Changing a nanobody at the surface of a bacterial cupin

A tryptophan flanked by two aspartates marks the site on this target, a bacterial cupin domain-containing protein. The binder is a nanobody (VHH) with three binding loops, CDR1 to CDR3. All structures and shifts in binding described here are computed, and none has been checked by experiment.

Target sequence: MLREILTDRSDVLVRRVVLEPGEAMPWHTDPCRRFTVVVRGERIAIEFRDSGERITVPVHPGLADWDEPDPRVHRAVNDGTVPYEEVVLFFRDPPGCDPQPEHPGSA

Starting nanobody: QVQLVESGGGLVQTGGSLRLSCAASGRDSSGYVMGWFRQAPGKEREFVSSISANGGRTFYANSVKGRFTISRDNAKNTVYLQMNSLKAEDTAVYYCAASSWGFLGRTPRQLFNYWGQGTQVTVSS

Predicted starting complex, target first:
Amino acid sequence: MLREILTDRSDVLVRRVVLEPGEAMPWHTDPCRRFTVVVRGERIAIEFRDSGERITVPVHPGLADWDEPDPRVHRAVNDGTVPYEEVVLFFRDPPGCDPQPEHPGSA
Amino acid sequence: QVQLVESGGGLVQTGGSLRLSCAASGRDSSGYVMGWFRQAPGKEREFVSSISANGGRTFYANSVKGRFTISRDNAKNTVYLQMNSLKAEDTAVYYCAASSWGFLGRTPRQLFNYWGQGTQVTVSS
Repeated sequence: MLREILTDRSDVLVRRVVLEPGEAMPWHTDPCRRFTVVVRGERIAIEFRDSGERITVPVHPGLADWDEPDPRVHRAVNDGTVPYEEVVLFFRDPPGCDPQPEHPGSA
Repeated sequence: QVQLVESGGGLVQTGGSLRLSCAASGRDSSGYVMGWFRQAPGKEREFVSSISANGGRTFYANSVKGRFTISRDNAKNTVYLQMNSLKAEDTAVYYCAASSWGFLGRTPRQLFNYWGQGTQVTVSS
């Protein structure tokens, strides 16, 4: 997994991630409001650690919108056959939130 | 936590109109995808319509396209479903739902994590 900080300011952290096919992000929560832009990819799976639920969703370049805070421990997996790339703007809202804290666990 | 309360359901004649409202509380709802689903007796809950967090994209089930219009007023934390040219097949409990996952195109039902209690719509001949 490629992870690159594009800018880190007092109000916003901008991060680029590239997942090769089959790669997963670390288990994490999202306490900050954020805006997600899909740069490339075809399909991701969203996995929730506590429920064990796995949801496969199609994606395409140019998908872009807000994502609200989510306290559930989850991760994205590239379930496609091409690289998945996103850029996320993590707004520090609510104030003091940690952009995407990792929650390593047994899974 | 987002709390969702539907209103505006009732009995209406075929060809009539109703406007459903869904008031969100507990949090600012402006960043959530909002959707309407419905469930007729003996059937599974089905997608009706959804609207993106920024309000720029709307999606409709084929069975309602051209007759129903979803809209949102983020200042009031409210989403609406204008239902025109109602048919008997539109009879169902209508549920408002919200998803914290906005960047996906049409957000799948499984990612809607907040649900209202439902409002009954009955279309009679």

Numbering is sequential along each chain and follows no antibody scheme. Every change is in the nanobody, and target residues are identified as such. Each mutant is made from the parent sequence, the best design up to that point.

1. What do S52K and G102R do? Ser52 in CDR2 grazes target Asp65, while the backbone of Gly102 in CDR3 hydrogen-bonds to target Trp66 and Asp67. Prediction: The mutant scores far below the starting design, and no reliable complex emerges. Arginine may be too bulky where the two backbones meet, although the lysine could also contribute.

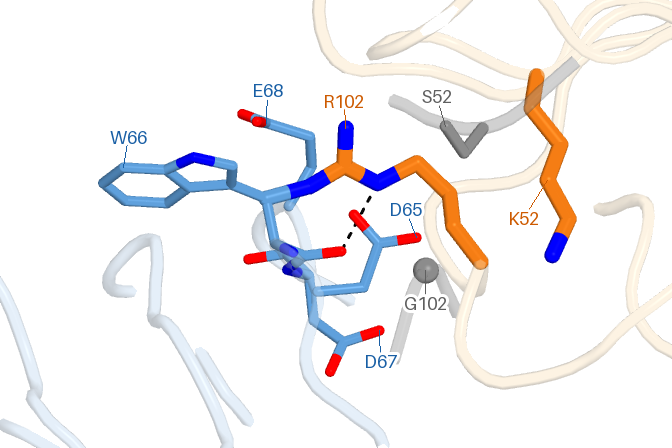
G102R and S52K beside target Asp65, Trp66, Asp67 and Glu68, with old side chains gray, new ones orange and target residues blue. Dashes in these pictures mark polar contacts in a single prediction; a bond that most other predictions lack is treated as absent in the text.

2. How does the nanobody respond to S29A, G31R, A53S and P108F? In CDR1, Ser29 has no steady partner and the Gly31 backbone bonds to target Glu68. Ala53 in CDR2 rests on target Trp66, and Pro108 in CDR3 on target Ile55 and Val57. Prediction: The set is predicted to boost binding and becomes the parent sequence. Arg31 forms salt bridges with target Glu68 and Asp93, despite lying against the target's positive Arg33. Phe108 keeps proline's partners, while Ala29 and Ser53 make no lasting contact. Elsewhere, Arg109, Gln110 and Asn113 gain polar links to target Glu53, Arg72 and Asp70, respectively, and Asp28 loses its salt bridge to target Arg33. Charge pairing and a broader hydrophobic side chain plausibly help, but no single change can be credited.

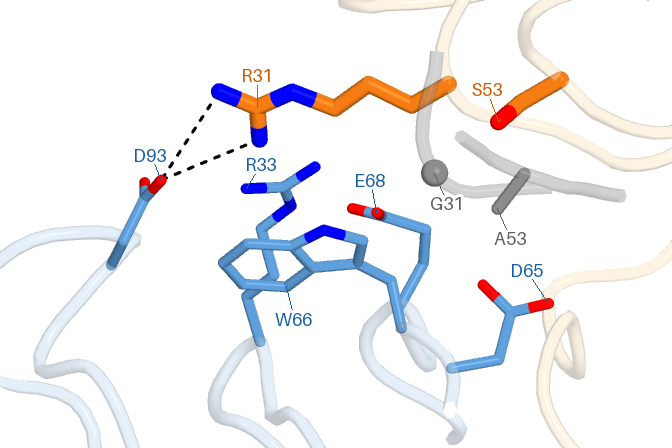
G31R and A53S with target Arg33, Trp66, Glu68 and Asp93.

3. What follows from R27Y, F103D, F108L and L111I? Arg27 in CDR1 brushes target Pro94. In CDR3, Phe103 nestles among target Thr36, Val38, Leu63, Ala64 and Asp65, while Phe108 and Leu111 together cover target Phe48, Ile55 and Val57. Prediction: Binding is expected to be far weaker, and the model finds no convincing placement. A likely cause is aspartate bringing a negative charge into a largely nonpolar pocket bordered by acids.

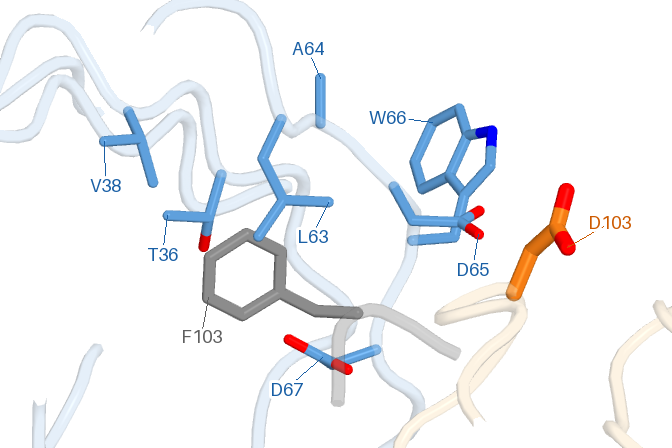
F103D, overlaid on the parent's pose, among target Thr36, Val38, Leu63 and Ala64.

4. What happens with F108W and Q110K in CDR3? Phe108 lies on target Ile55 and Val57, and Gln110 on target Glu53 and Ile55. Prediction: This pair underperforms in silico. Trp108 keeps both hydrophobic partners. Lys110 leaves target Ile55 and forms a salt bridge with target Glu53, while the nanobody's Arg109 loses its own. The lysine may simply trade one charge pair for another at the cost of packing.

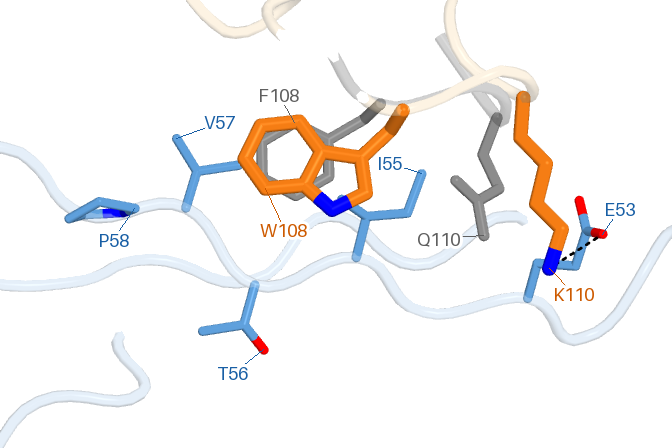
Q110K and F108W near target Glu53, Ile55 and Val57.

5. How do S100K and F103T fare? Ser100 in CDR3 pairs backbone to backbone with target Glu68, and Phe103 fills the pocket by target Thr36 and Val38. Prediction: They are predicted to diminish binding greatly, leaving no dependable pose. Threonine is probably too small to replace the ring, and lysine may fit poorly despite the acids nearby.

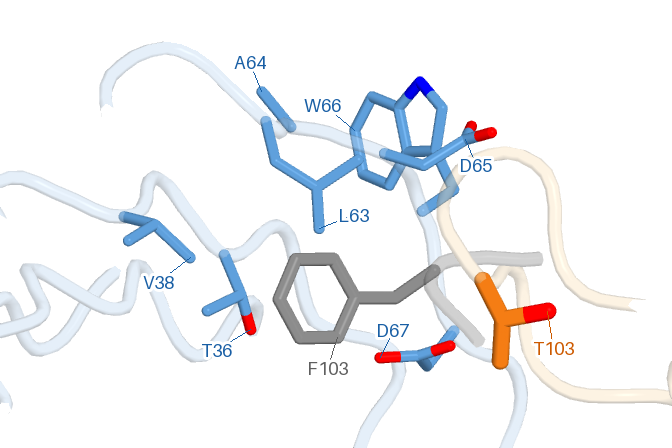
F103T, overlaid on the parent's pose, with target Thr36, Val38 and Leu63.

6. What about R57V, S100H, Q110R and L111Y? Arg57 in CDR2 makes a salt bridge with target Asp65. Ser100 meets target Glu68, Gln110 touches target Glu53 and Ile55, and Leu111 sits on target Phe48 and Ile55. Prediction: The mutant scores far below the parent sequence, and its position on the target is uncertain. Valine cannot keep the charge pair and tyrosine may crowd the leucine's space, but the effects cannot be separated.

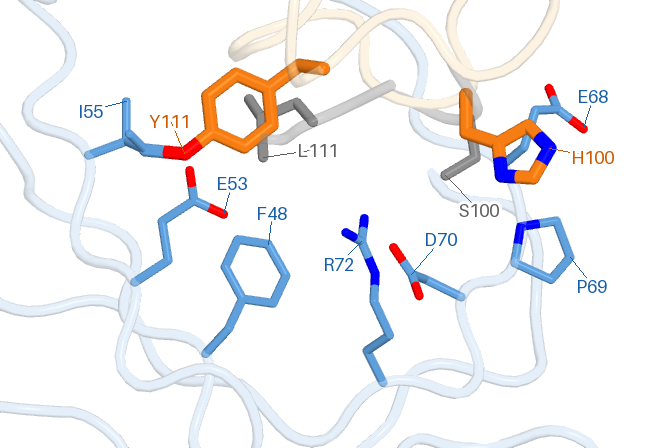
S100H and L111Y with target Phe48, Ile55, Glu68 and Asp70.

7. What comes of F103Y with L111R? Phe103 contacts target Val38 and Leu63, among others, and Leu111 covers target Phe48 and Ile55. Prediction: The nanobody is predicted to bind far more weakly, with no trustworthy arrangement. Both changes bring polar groups to nonpolar surfaces, where burying them is probably costly. Whether tyrosine alone would be tolerated remains open.

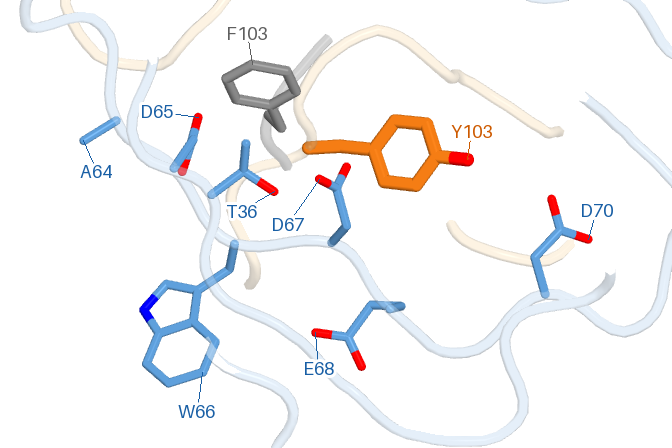
F103Y near target Thr36, Ala64, Asp65, Trp66 and Asp67.

8. What is the effect of F108M and N113G? Phe108 spans target Ile55 and Val57, and Asn113, late in CDR3, hydrogen-bonds to target Asp70. Prediction: The pair scores below the parent sequence. Met108 reaches only target Ile55, Gly113 has no steady contact, and Phe103 loses its backbone bonds to target Trp66 and Asp67. Two more flexible residues may loosen the whole loop.

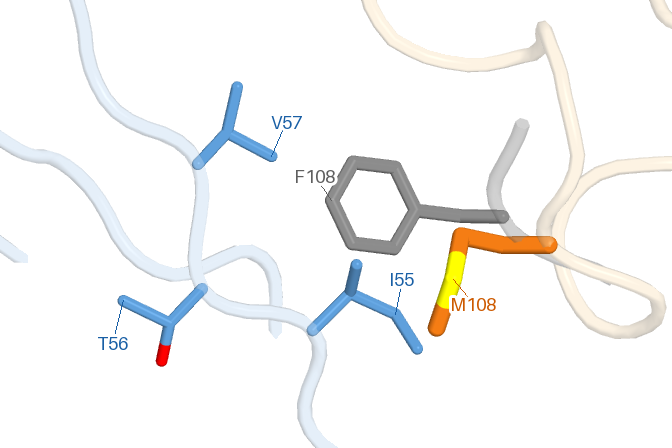
F108M beside target Ile55, Thr56 and Val57.

9. Where do R57N, G102S, L104A and Q110S lead? Arg57 pairs with target Asp65, Gly102 with target Trp66 and Asp67, and Gln110 leans on target Glu53 and Ile55. Leu104 in CDR3 fits against target Ile44, Ile46 and Val57. Prediction: The combination is predicted to diminish binding. Both serines make hydrogen bonds and Arg27 gains a salt bridge to target Asp93. However, Asn57 has no partner, Ala104 scarcely reaches the target, and Phe103 loses its backbone bonds. The new polar contacts apparently do not repay these losses.

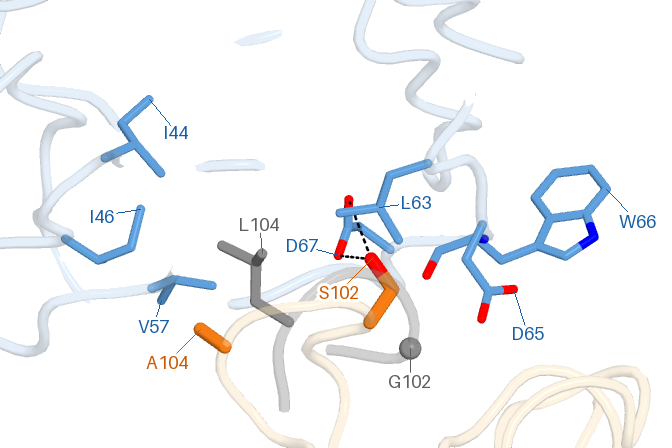
G102S and L104A with target Ile44, Ile46, Val57, Trp66 and Asp67.

10. What if the changes are S100D and R106V? Ser100 lies against target Glu68, while Arg106 in CDR3 only skims target Leu63. Prediction: The mutant underperforms severely in silico and yields no credible complex. Repulsion between the new aspartate and target Glu68 and Asp70 is a reasonable explanation, though valine may also disturb the loop.

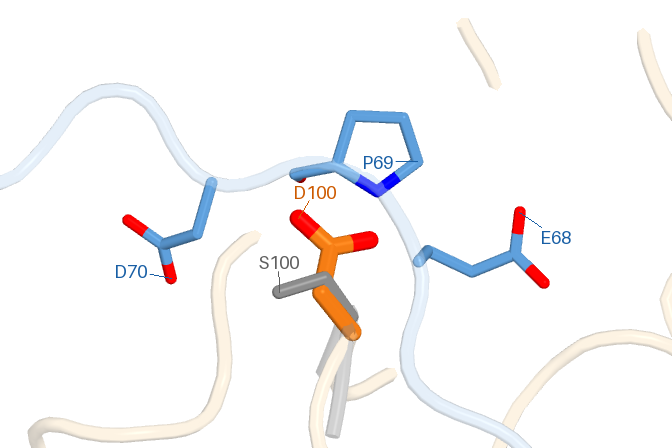
S100D beside target Glu68, Pro69 and Asp70.

11. How do G102S and F108Y compare with the parent sequence? Gly102 bonds through its backbone to target Trp66 and Asp67, and Phe108 covers target Ile55 and Val57. Prediction: The mutant scores about level, so the parent sequence stays. Ser102 preserves those bonds and touches target Asp65, while Tyr108 keeps the ring's partners. Asn113 exchanges its bond to target Asp70 for contact with target Arg72. A small residue at 102 and a similar ring at 108 seem to conserve the fit.

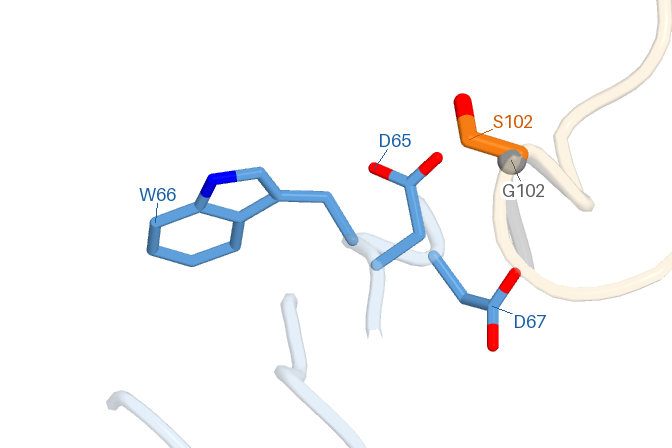
G102S against target Asp65, Trp66 and Asp67.

12. What results from S100H and N113H? Ser100 pairs with the backbone of target Glu68, and Asn113 bonds to target Asp70. Prediction: This nanobody is predicted to bind more weakly. His100 keeps the pairing and adds a bond to the backbone of target Pro69, but His113 has no steady contact and Arg109 parts from target Glu53. The lost bond at 113 may matter, or histidine may be a tight fit at 100.

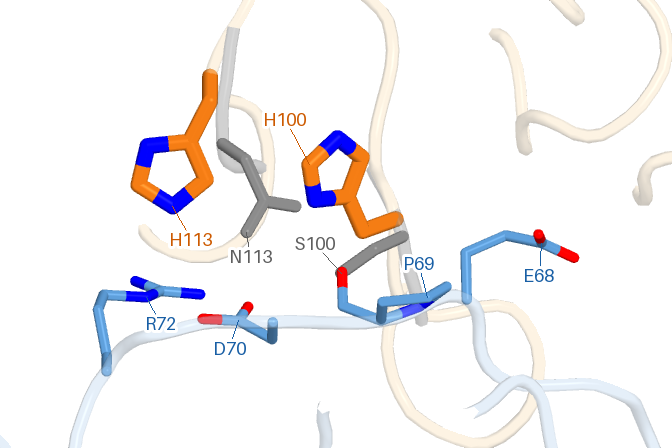
S100H and N113H with target Glu68, Pro69, Asp70 and Arg72.

13. And S100H together with F103N? Ser100 adjoins target Glu68, and Phe103 occupies the pocket lined by target Val38 and Leu63. Prediction: The mutant scores far below the parent sequence and cannot be placed with confidence. Since His100 is compatible with a modelled complex in mutant 12, suspicion falls on the small, polar asparagine replacing the ring.

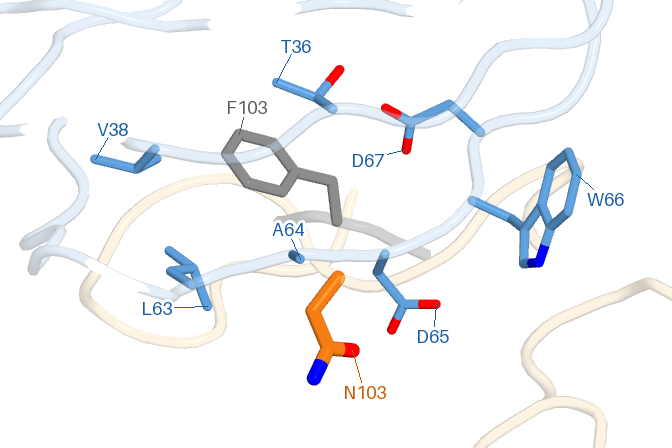
F103N, overlaid on the parent's pose, among target Thr36, Val38, Leu63 and Asp65.

14. How do R31N, G102Y, R109A and Q110Y play out? Arg31 forms salt bridges with target Glu68 and Asp93, and Gly102 follows the backbone of target Trp66. In CDR3, Arg109 and Gln110 both meet target Glu53. Prediction: They are predicted to diminish binding sharply. Tyr102 finds contacts around target Trp66 but loses the backbone pairing, and Tyr110 reaches target Phe48, Ser51 and Glu53. The salt bridges from nanobody positions 31, 57 and 109 all disappear, which probably outweighs the added aromatic packing.

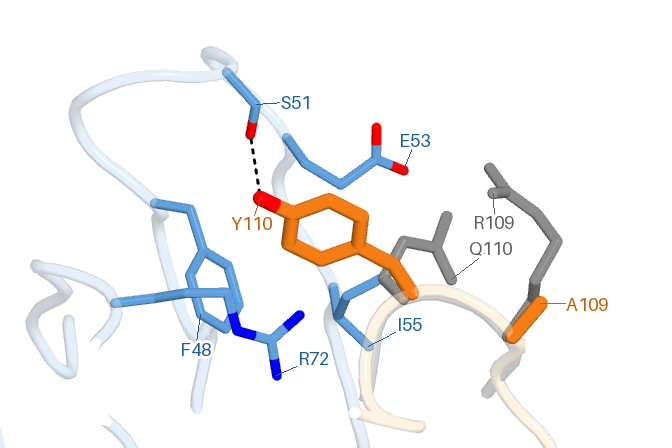
Q110Y and R109A near target Phe48, Ser51, Glu53 and Arg72.

15. What do R31K and F108L bring? Arg31 pairs with target Glu68 and Asp93, and Phe108 rests on target Ile55 and Val57. Prediction: The mutant underperforms in silico. Lys31 makes neither salt bridge yet stays near the like charge of target Arg33, and Leu108 loses target Val57. Keeping charge and hydrophobicity seems insufficient without the reach and shape of the old side chains.

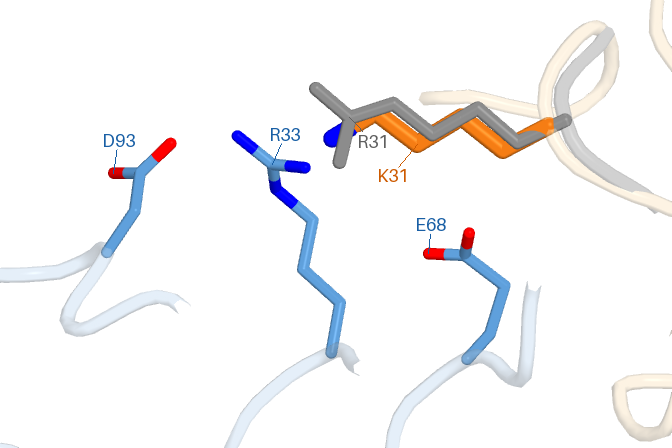
R31K with target Arg33, Glu68 and Asp93.

16. What happens with D28T and V33L in CDR1? Neither Asp28 nor Val33 touches the target consistently. Prediction: The mutant outperforms the parent sequence in silico and replaces it. The new residues also make no steady contact. Elsewhere, Arg106 settles on target Val57 and bonds to the backbone of target Pro58, while Arg109 loses its salt bridge to target Glu53. An indirect effect on loop shape is possible, but the contacts do not clearly explain the gain.

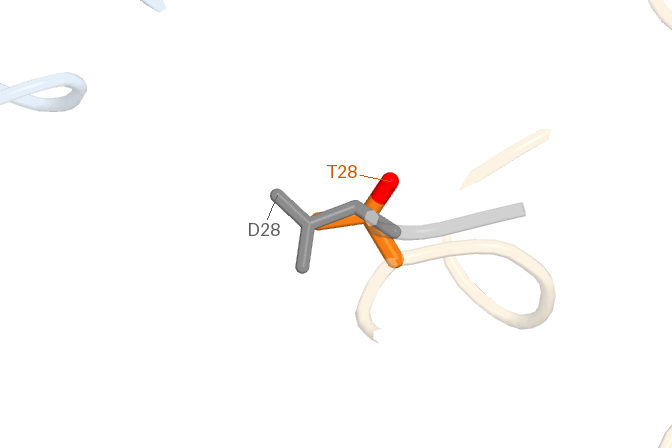
D28T, with no target residue close enough to be drawn.

17. How do N54S and R106A turn out? Asn54 in CDR2 has no regular partner, whereas Arg106 now engages target Val57 and Pro58. Prediction: The mutant is predicted to bind more tightly, and both changes are carried forward. Neither new residue holds a target contact, and Arg31 loses its salt bridge to target Glu68 while keeping the one to target Asp93. The contacts leave this result unexplained.

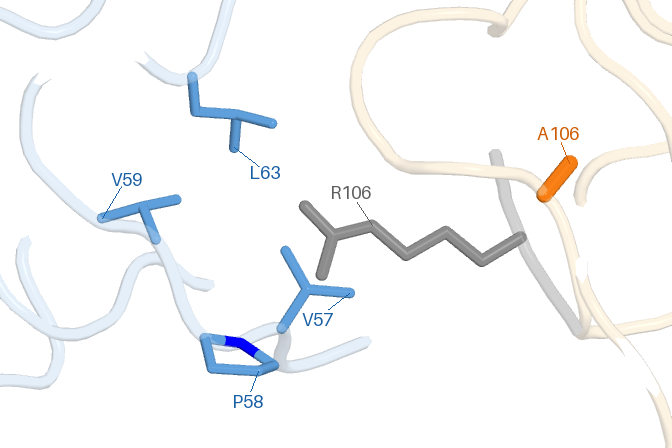
R106A near target Val57, Pro58, Val59 and Leu63.

18. What follows from R31Y and G102V? Arg31 lies against target Arg33 and Glu68 and pairs with target Asp93, while Gly102 bonds to target Trp66 and Asp67. Prediction: The pair scores far below the parent sequence, with no well-defined complex. Tyrosine gives up the positive charge and branched valine may obstruct the backbone pairing, so either could be responsible.

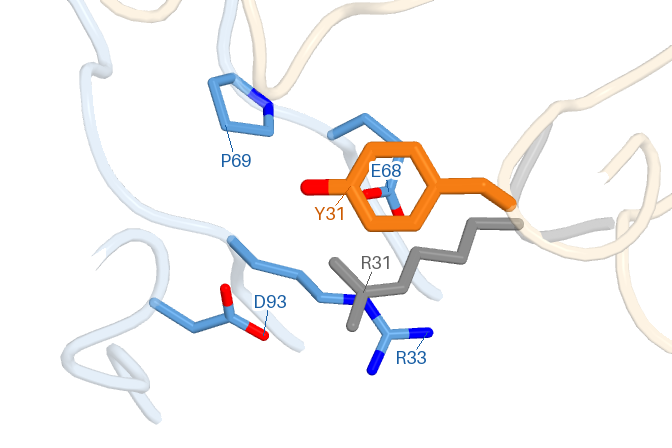
R31Y, overlaid on the parent's pose, with target Arg33, Glu68, Pro69 and Asp93.

The best design overall is mutant 17, which is predicted to bind far more tightly than the start and has a confidently modelled interface. It carries D28T, S29A, G31R, V33L, A53S, N54S, R106A and P108F.

Final nanobody: QVQLVESGGGLVQTGGSLRLSCAASGRTASRYLMGWFRQAPGKEREFVSSISSSGGRTFYANSVKGRFTISRDNAKNTVYLQMNSLKAEDTAVYYCAASSWGFLGATFRQLFNYWGQGTQVTVSS

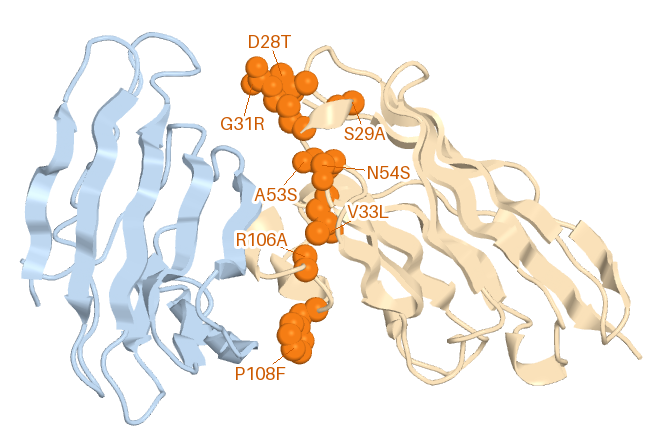
The whole final complex, with the target pale blue, the nanobody pale orange and side chains that differ from the start as orange spheres.

What does this target want from a binder? The predictions favor a CDR3 that pairs its backbone with target Trp66 and Glu68 and lays hydrophobic side chains on the neighboring strands. Phe103 fills the pocket by target Val38 and Leu63, while Leu104, Phe108 and Leu111 cover the surface formed by target Ile44, Ile46, Phe48, Ile55 and Val57. Trp101, which is never varied, adds packing on target Ile46, Phe48 and His74. Small residues suit the paired stretch, with serine at 100 and glycine or perhaps serine at 102, and position 108 appears to suit phenylalanine or tyrosine.

Around this core, the models favor Arg31 and Arg57 facing target Asp93 and Asp65, Gln110 against target Glu53, and Asn113 bonded to target Asp70. Because every mutant combines changes, these single-position preferences are inferences. On that footing, the predictions argue against polar replacements for Phe103 or Leu111, bulk at 102, either charge at 100, and giving up the arginines at 31 and 57.